A small helical surface that mixes acidic, basic and aromatic side chains poses an awkward chemical problem: a binder must accommodate both kinds of charge while covering the rings between them. The target here, an XRE family transcriptional regulator from Bacteroidales, offered such a surface to a nanobody. All structures and binding effects described, however plausible, were computed rather than measured.

Target sequence: MEHIGQVIKQELERQERTVVWLARKLSCDRSNIYRIFQKESIDTNLLVRISVILQYDFFAGFSDSIRLQLHQQK

Starting nanobody: QVQLQESGGGLVQPGGSLRLSCAASGFTISEYIMSWVRQAPEKGLEWVSTIDIPPGYKYYKDSVKGRFTVSRDNAKNTLYLQMNSLKPEDAAQYYCARLRGGGGETFLAAIDLRGQGTQVTVSS

The predicted pose of the binder on its target:
């Protein structure tokens, strides 16, 4: 859940779309996509771009985690 | 010449296991993204699993995750699909496929070569 690079990989995989296609949509090399898969955090502007390209709200997982942690503090 | 030859299919009971092999000739398997795809008589071609070029990330259709494992042996120039916990819905002709270097939007759209396939039948 908190490993954003793995969540992105999992969603790309679920959509059955290739790394090459994502790299093209982001205007970068495929090696940059592999680096993204390894990151536990990425720039929010990049995450917005990836979310729009994949039509999947990657911020929802973070929002759910925050709500859960805030609830547990009560 | 460039070709892929699948083997290892057969008849198994539900819950059984099979290991499919795909021997490549005329090209080096580790230089390409390689996939397993399948076709059942009442369905179109369906993507199953992909193994990327090094570092070798592996991708699986949700319905086979945890049950199937893709791998390759570069010394034998061979791709494998280990299939465990087989279900009747897994019965199909299985094909090994090579994806073109320039890619495509999806794993299926990117295929530029596949073999003749090997039949997997799951019945009691």
């Amino acid at each position: 859940m908190e490993h954003i690079g793995q969540v992105i990989k999992q969603e790309l995989e679920r959509q059955e779309r290739t790394v090459v296609w994502l790299a093209r949509k982001l205007s970068c090399d495929r090696s940059n996509i592999y680096r993204i898969f390894q990151k536990e955090s990425i720039d929010t502007n990049l995450l917005v771009r990836i979310s729009v390209i994949l039509q999947y709200d990657f911020f929802a997982g973070f929002s759910d985690s925050i709500r859960l942690q805030l609830h547990q503090q009560k | 010449q460039v070709q892929l030859q699948e083997s290892g299919g057969g008849l198994v009971q539900p819950g059984g296991s099979l290991r499919l092999s795909c021997a490549a000739s005329g090209f080096t398997i580790s230089e390409y993204i390689m996939s397993w795809v399948r076709q059942a008589p009442e369905k179109g071609l369906e993507w199953v699993s992909t193994i990327d070029i090094p570092p070798g990330y592996k991708y699986y259709k949700d319905s086979v995750k945890g049950r199937f494992t893709v791998s390759r042996d570069n010394a034998k120039n061979t791709l494998y699909l280990q299939m465990n916990s087989l279900k009747p819905e897994d019965a199909a002709q299985y094909y090994c496929a090579r994806l073109r270097g320039g890619g495509g939007e999806t794993f299926l759209a990117a295929i530029d070569l596949r073999g003749q396939g090997t039949q997997v039948t799951v019945s009691s």

Numbering runs sequentially along each chain, not by an antibody scheme, and residues belong to the binder unless marked as the target's.

At the start, CDR2 placed D52 against target Y34, Y57 against target K9, Y34 and F37, and Y59 against target K9 and E13. Framework K61 and K65 formed salt bridges with target E16 and E13, respectively. In CDR3, G104, E105 and F107 lined the target loop from E16 to T18. Each candidate was made from, and compared with, the best design so far, called the working design.

Binding to the target was examined for G104Y+T106K, and the prediction was a loss relative to the working design. Y104 merely kept glycine's backbone hydrogen bond to target T18. Where T106 had only grazed the loop, K106 bonded to the backbone of target Q15 and, along with F107, leaned on target R17. These added contacts did not explain the loss.

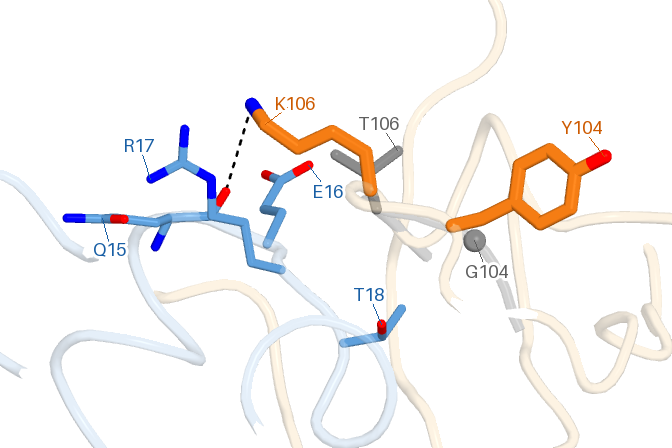
G104Y+T106K beside target Q15, E16, R17 and T18, with old side chains gray, new ones orange and target residues blue. In every panel, a dashed line is a polar contact in that particular model; the description keeps to bonds found in a majority of the models.

The verdict on Y59E+E105Y was sharply reduced predicted binding. The candidate could not be placed reliably, leaving only the old contacts as evidence. E59 put an acid where tyrosine had rested against target E13, inviting repulsion, while Y105 removed the charge that had paired with target R17. Either could have been responsible.

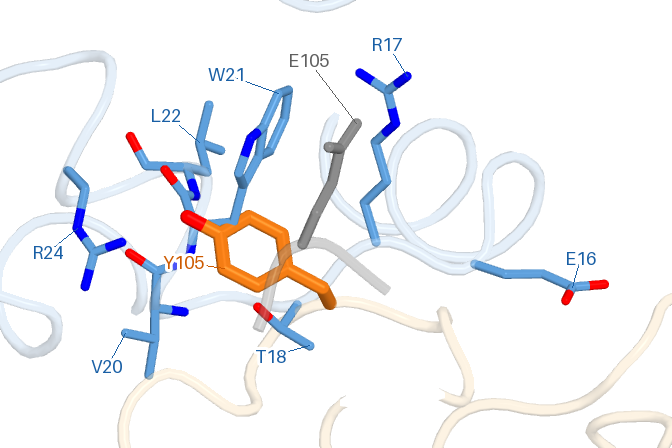
E105Y overlaid on the earlier pose, near target R17, T18, W21 and R24.

For P55W+E105F+T106H+F107Y, the computed verdict was a severely impaired binder. No dependable complex emerged. P55 and T106 had made little contact, but E105 had engaged target R17 and W21, and F107 had covered target E16 and T18. Disturbing that stretch of CDR3 was a plausible cause.

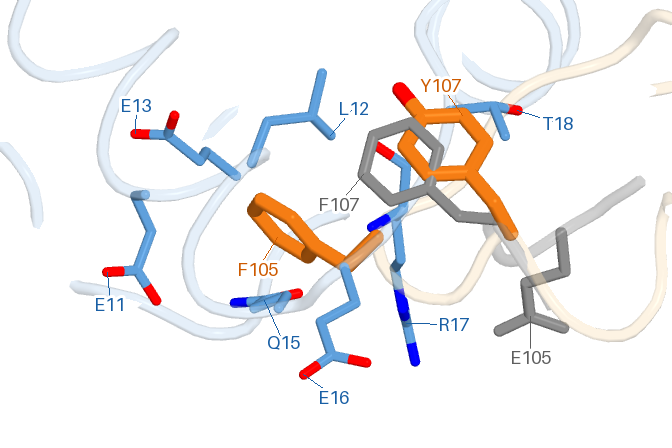
E105F and F107Y overlaid on the earlier pose, near target E13, Q15, E16, R17 and T18.

When binding was modelled for Y57F+Y59N, the result was a loss. Lacking the hydroxyl, F57 stayed on target Y34 but left target K9 and F37. The shorter N59 hydrogen-bonded to target E13 but no longer reached target K9. Backbone bonds from K58 and Y60 also disappeared, suggesting that the strand had loosened more than new packing by T106 and F107 could offset.

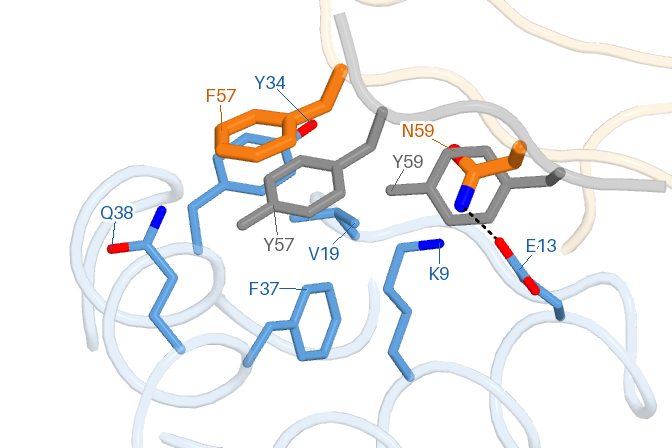
Y57F+Y59N among target K9, E13, Y34 and F37.

The prediction for D52W+E105Q was greatly reduced binding. Its position on the target was uncertain. A bulky tryptophan replaced the small aspartate that had hydrogen-bonded to target Y34, and glutamine kept the shape of E105 without the charge needed for a salt bridge to target R17. Crowding and lost attraction may both have contributed.

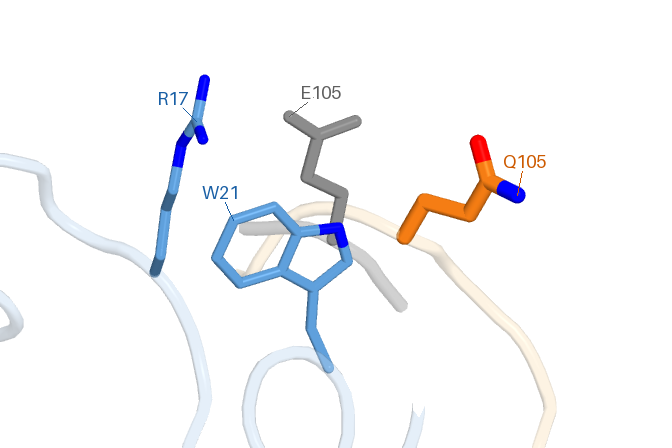
E105Q overlaid on the earlier pose, beside target R17 and W21.

Next came G102D+E105Y, judged by computation an impaired binder. D102, like the glycine, only brushed target V20 and R24. Y105 still lay against target W21 but gave up the salt bridge to target R17 and the backbone bond to target T18. Those losses seemed the likelier cause, although F107 gained contact with target R17.

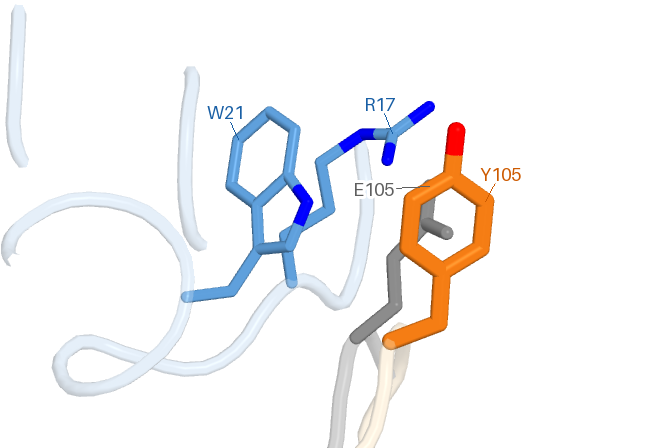
E105Y beside target R17 and W21.

Binding was examined for T106S+F107A, and the result was a large predicted loss. No trustworthy arrangement of the complex was found. Serine trimmed only a methyl group from a marginal contact, whereas alanine deleted the ring that had covered target E16 and T18, making it the stronger suspect.

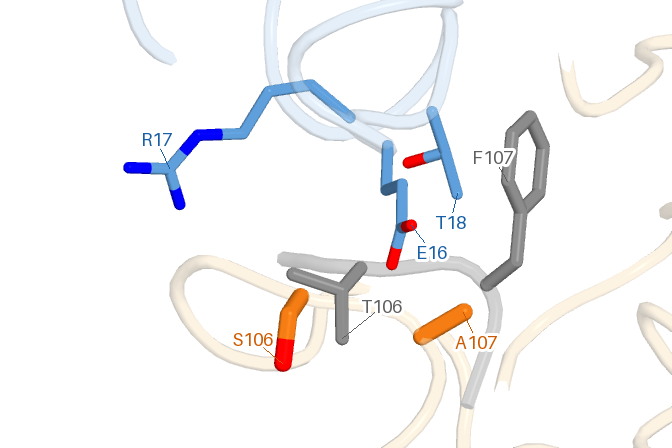
T106S+F107A along target E16, R17 and T18.

The verdict on P54E+G102D was improved predicted binding. P54 had lacked a lasting contact, and E54 just reached target Y34. Position 102 went from skimming target V20 and R24 to forming a backbone hydrogen bond with that arginine, and F107 settled against target R17. Added negative charge may have suited this arginine-rich surface, though neither acid formed a salt bridge. Both substitutions entered the working design.

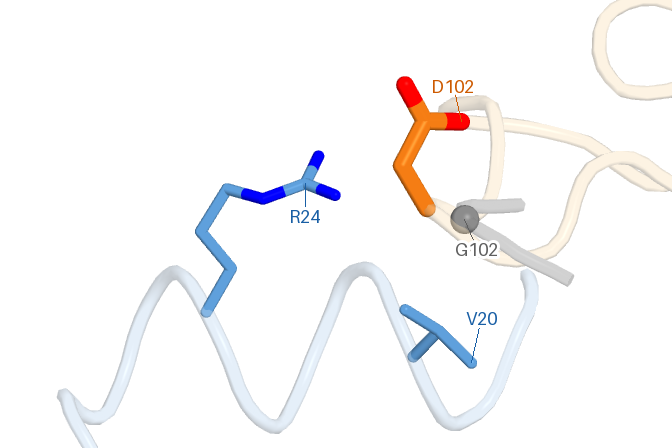
G102D near target V20 and R24.

For I53Q+Y57W, the computed verdict was an equivalent binder. Q53 preserved the isoleucine's contact with target R30 and added a hydrogen bond to it. W57 covered target K9, Y34 and F37 as tyrosine had, and extended to target Q38. The cost of stripping water from the glutamine may have cancelled any benefit. Neither substitution was kept.

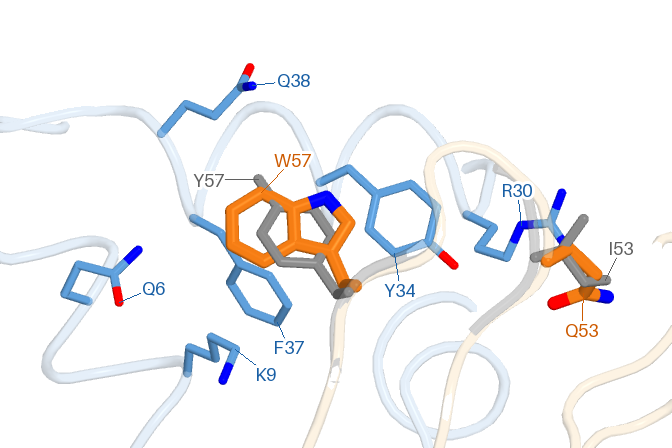
I53Q+Y57W among target K9, R30, Y34, F37 and Q38.

Binding was modelled for P55V+G101D, and the result was a gain over the working design. Position 55 made no sustained contact before or after, and position 101 stayed at the fringe of target V20, so the contacts offered no explanation. Altered loop flexibility or longer-range attraction was possible. The pair was carried forward.

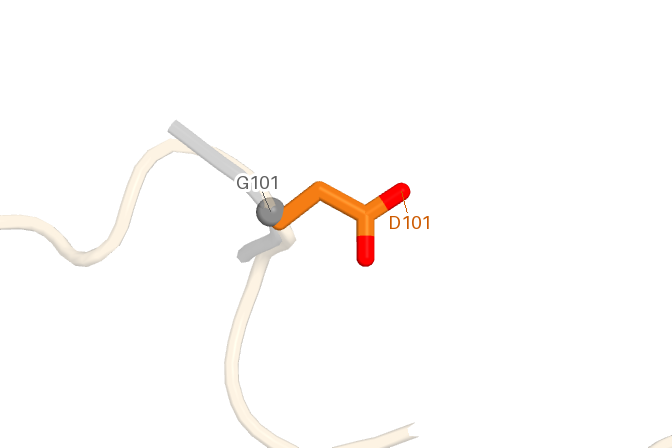
G101D, with no target residue close enough to draw.

The prediction for Y59F+D102I+E105M+T106P was much weaker binding. No reliable bound structure was obtained. The substitutions removed the hydroxyl of a tyrosine lying on target K9 and E13, the acid near target R24 and the acid paired with target R17. Proline also constrained the backbone between residues that had bonded to the target loop. Such a hydrophobic set probably suited the charged site poorly.

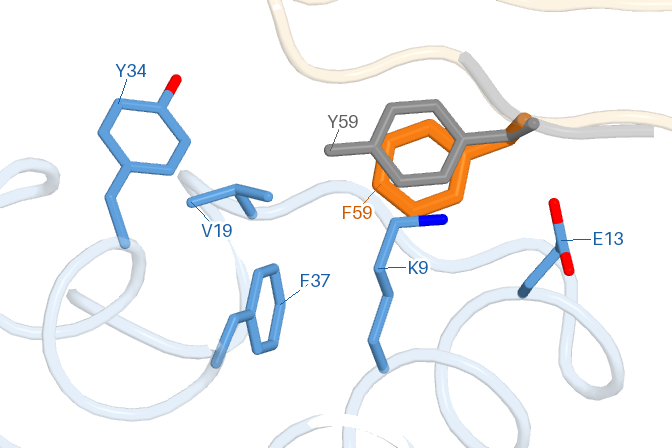
Y59F among target K9, E13, V19, Y34 and F37.

The candidate E31D+I33T+K58E+D101I was predicted to be an improved binder. Position 31 still had no stable contact, position 33 still grazed target R30, and E58 retained the backbone bond to target K9. I101 made a new backbone hydrogen bond to target R30, where aspartate had only brushed target V20. That bond may have helped, as may reversing a charge in the region of target K9, but the effects could not be separated. All four joined the working design.

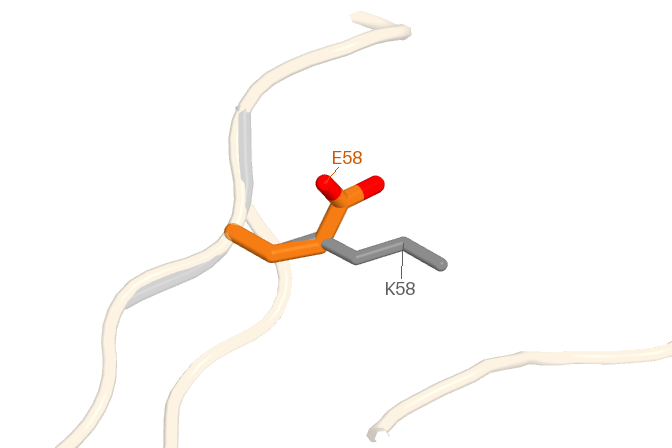
K58E, with no target residue near enough to show.

Binding was examined for E54Y+E105Y, and the computed result was a steep loss. E54 by now rested on target Y34, and tyrosine did the same. Y105 again kept target W21 while surrendering target R17 and T18, suggesting that aromatic contact was a poor exchange for a salt bridge and backbone pairing. Removing the charge at 54 may have added to the cost.

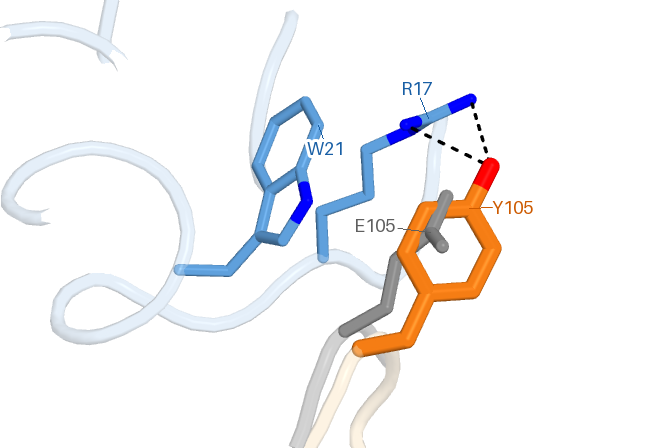
E105Y with target R17 and W21.

The verdict on E54D+G103L was greatly reduced predicted binding. D54 stayed on target Y34 and gained a salt bridge to target R30, but I101 lost its backbone bond to that arginine. L103 lost glycine's light touch on target V20 and R24, and E105 no longer nestled against target R17. Although I101 and T106 found new packing, leucine may have distorted a loop that relied on glycine's flexibility.

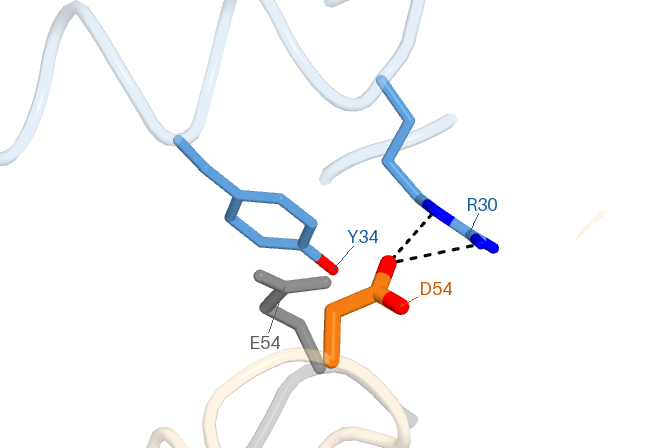
E54D beside target R30 and Y34.

For E54Y+D102Q+G104S+E105S, the computed verdict was a badly impaired binder. Its placement was unresolved. Acids were removed beside target Y34, R24 and R17, and serine replaced the glycine whose backbone had bonded to target T18. Weaker attraction to the arginines was a reasonable, unproven explanation.

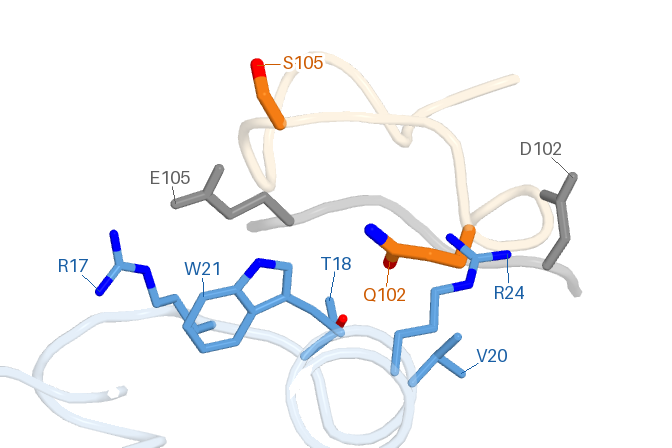
D102Q and E105S overlaid on the earlier pose, near target R17, T18, V20, W21 and R24.

When binding was modelled for E58A+T106S, the result was a loss. A58 kept the backbone bond to target K9, and S106 remained as marginal as threonine. Nearby, G103 gained a backbone bond to target T18, while E105 lost its own, along with its packing against target R17. A subtle shift of CDR3 or the missing charge at 58 could have accounted for the decline.

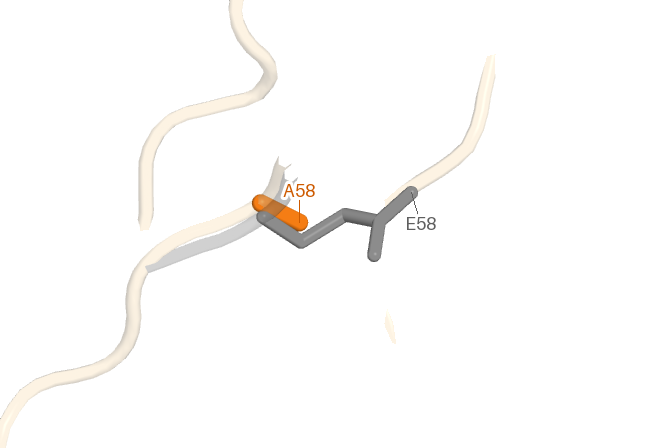
E58A, with no target residue within drawing range.

The best design overall therefore carried E31D+I33T+P54E+P55V+K58E+G101I+G102D relative to the start. Its predicted binding was far better than the starting nanobody's, and its interface was modelled with confidence.

Final sequence: QVQLQESGGGLVQPGGSLRLSCAASGFTISDYTMSWVRQAPEKGLEWVSTIDIEVGYEYYKDSVKGRFTVSRDNAKNTLYLQMNSLKPEDAAQYYCARLRIDGGETFLAAIDLRGQGTQVTVSS

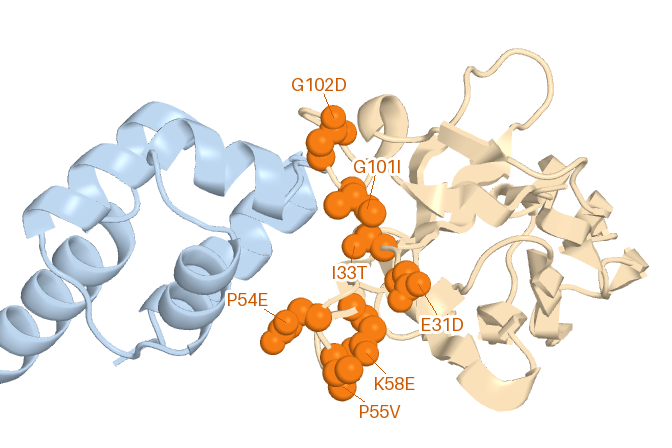
The whole final complex, with the target pale blue, the binder pale orange and side chains that differ from the start as orange spheres.

The predictions favored a binder that held the target loop through CDR3. That meant glutamate at 105, paired with target R17 and lying against target W21, phenylalanine at 107 over target E16 and T18, and backbone hydrogen bonds along the loop. In CDR2, they favored aspartate at 52 between target R30 and Y34, a large aromatic at 57 across target K9, Y34 and F37, and tyrosine at 59 on target K9 and E13. The framework supplied W47 against target E16, and lysines at 61 and 65 for target E16 and E13.

Around that core, the preferred designs had acids at 54, 58 and 102, with the backbones of 101 and 102 reaching target R30 and R24. Because substitutions always came in groups, these preferences remained inferences. The clearest warning concerned E105, since every candidate that replaced it was predicted to bind worse. The predictions also argued against stripping the rings from 59 or 107, adding bulk at 52 or at glycines 103 and 104, and treating T106 as free to vary just because it made so little contact.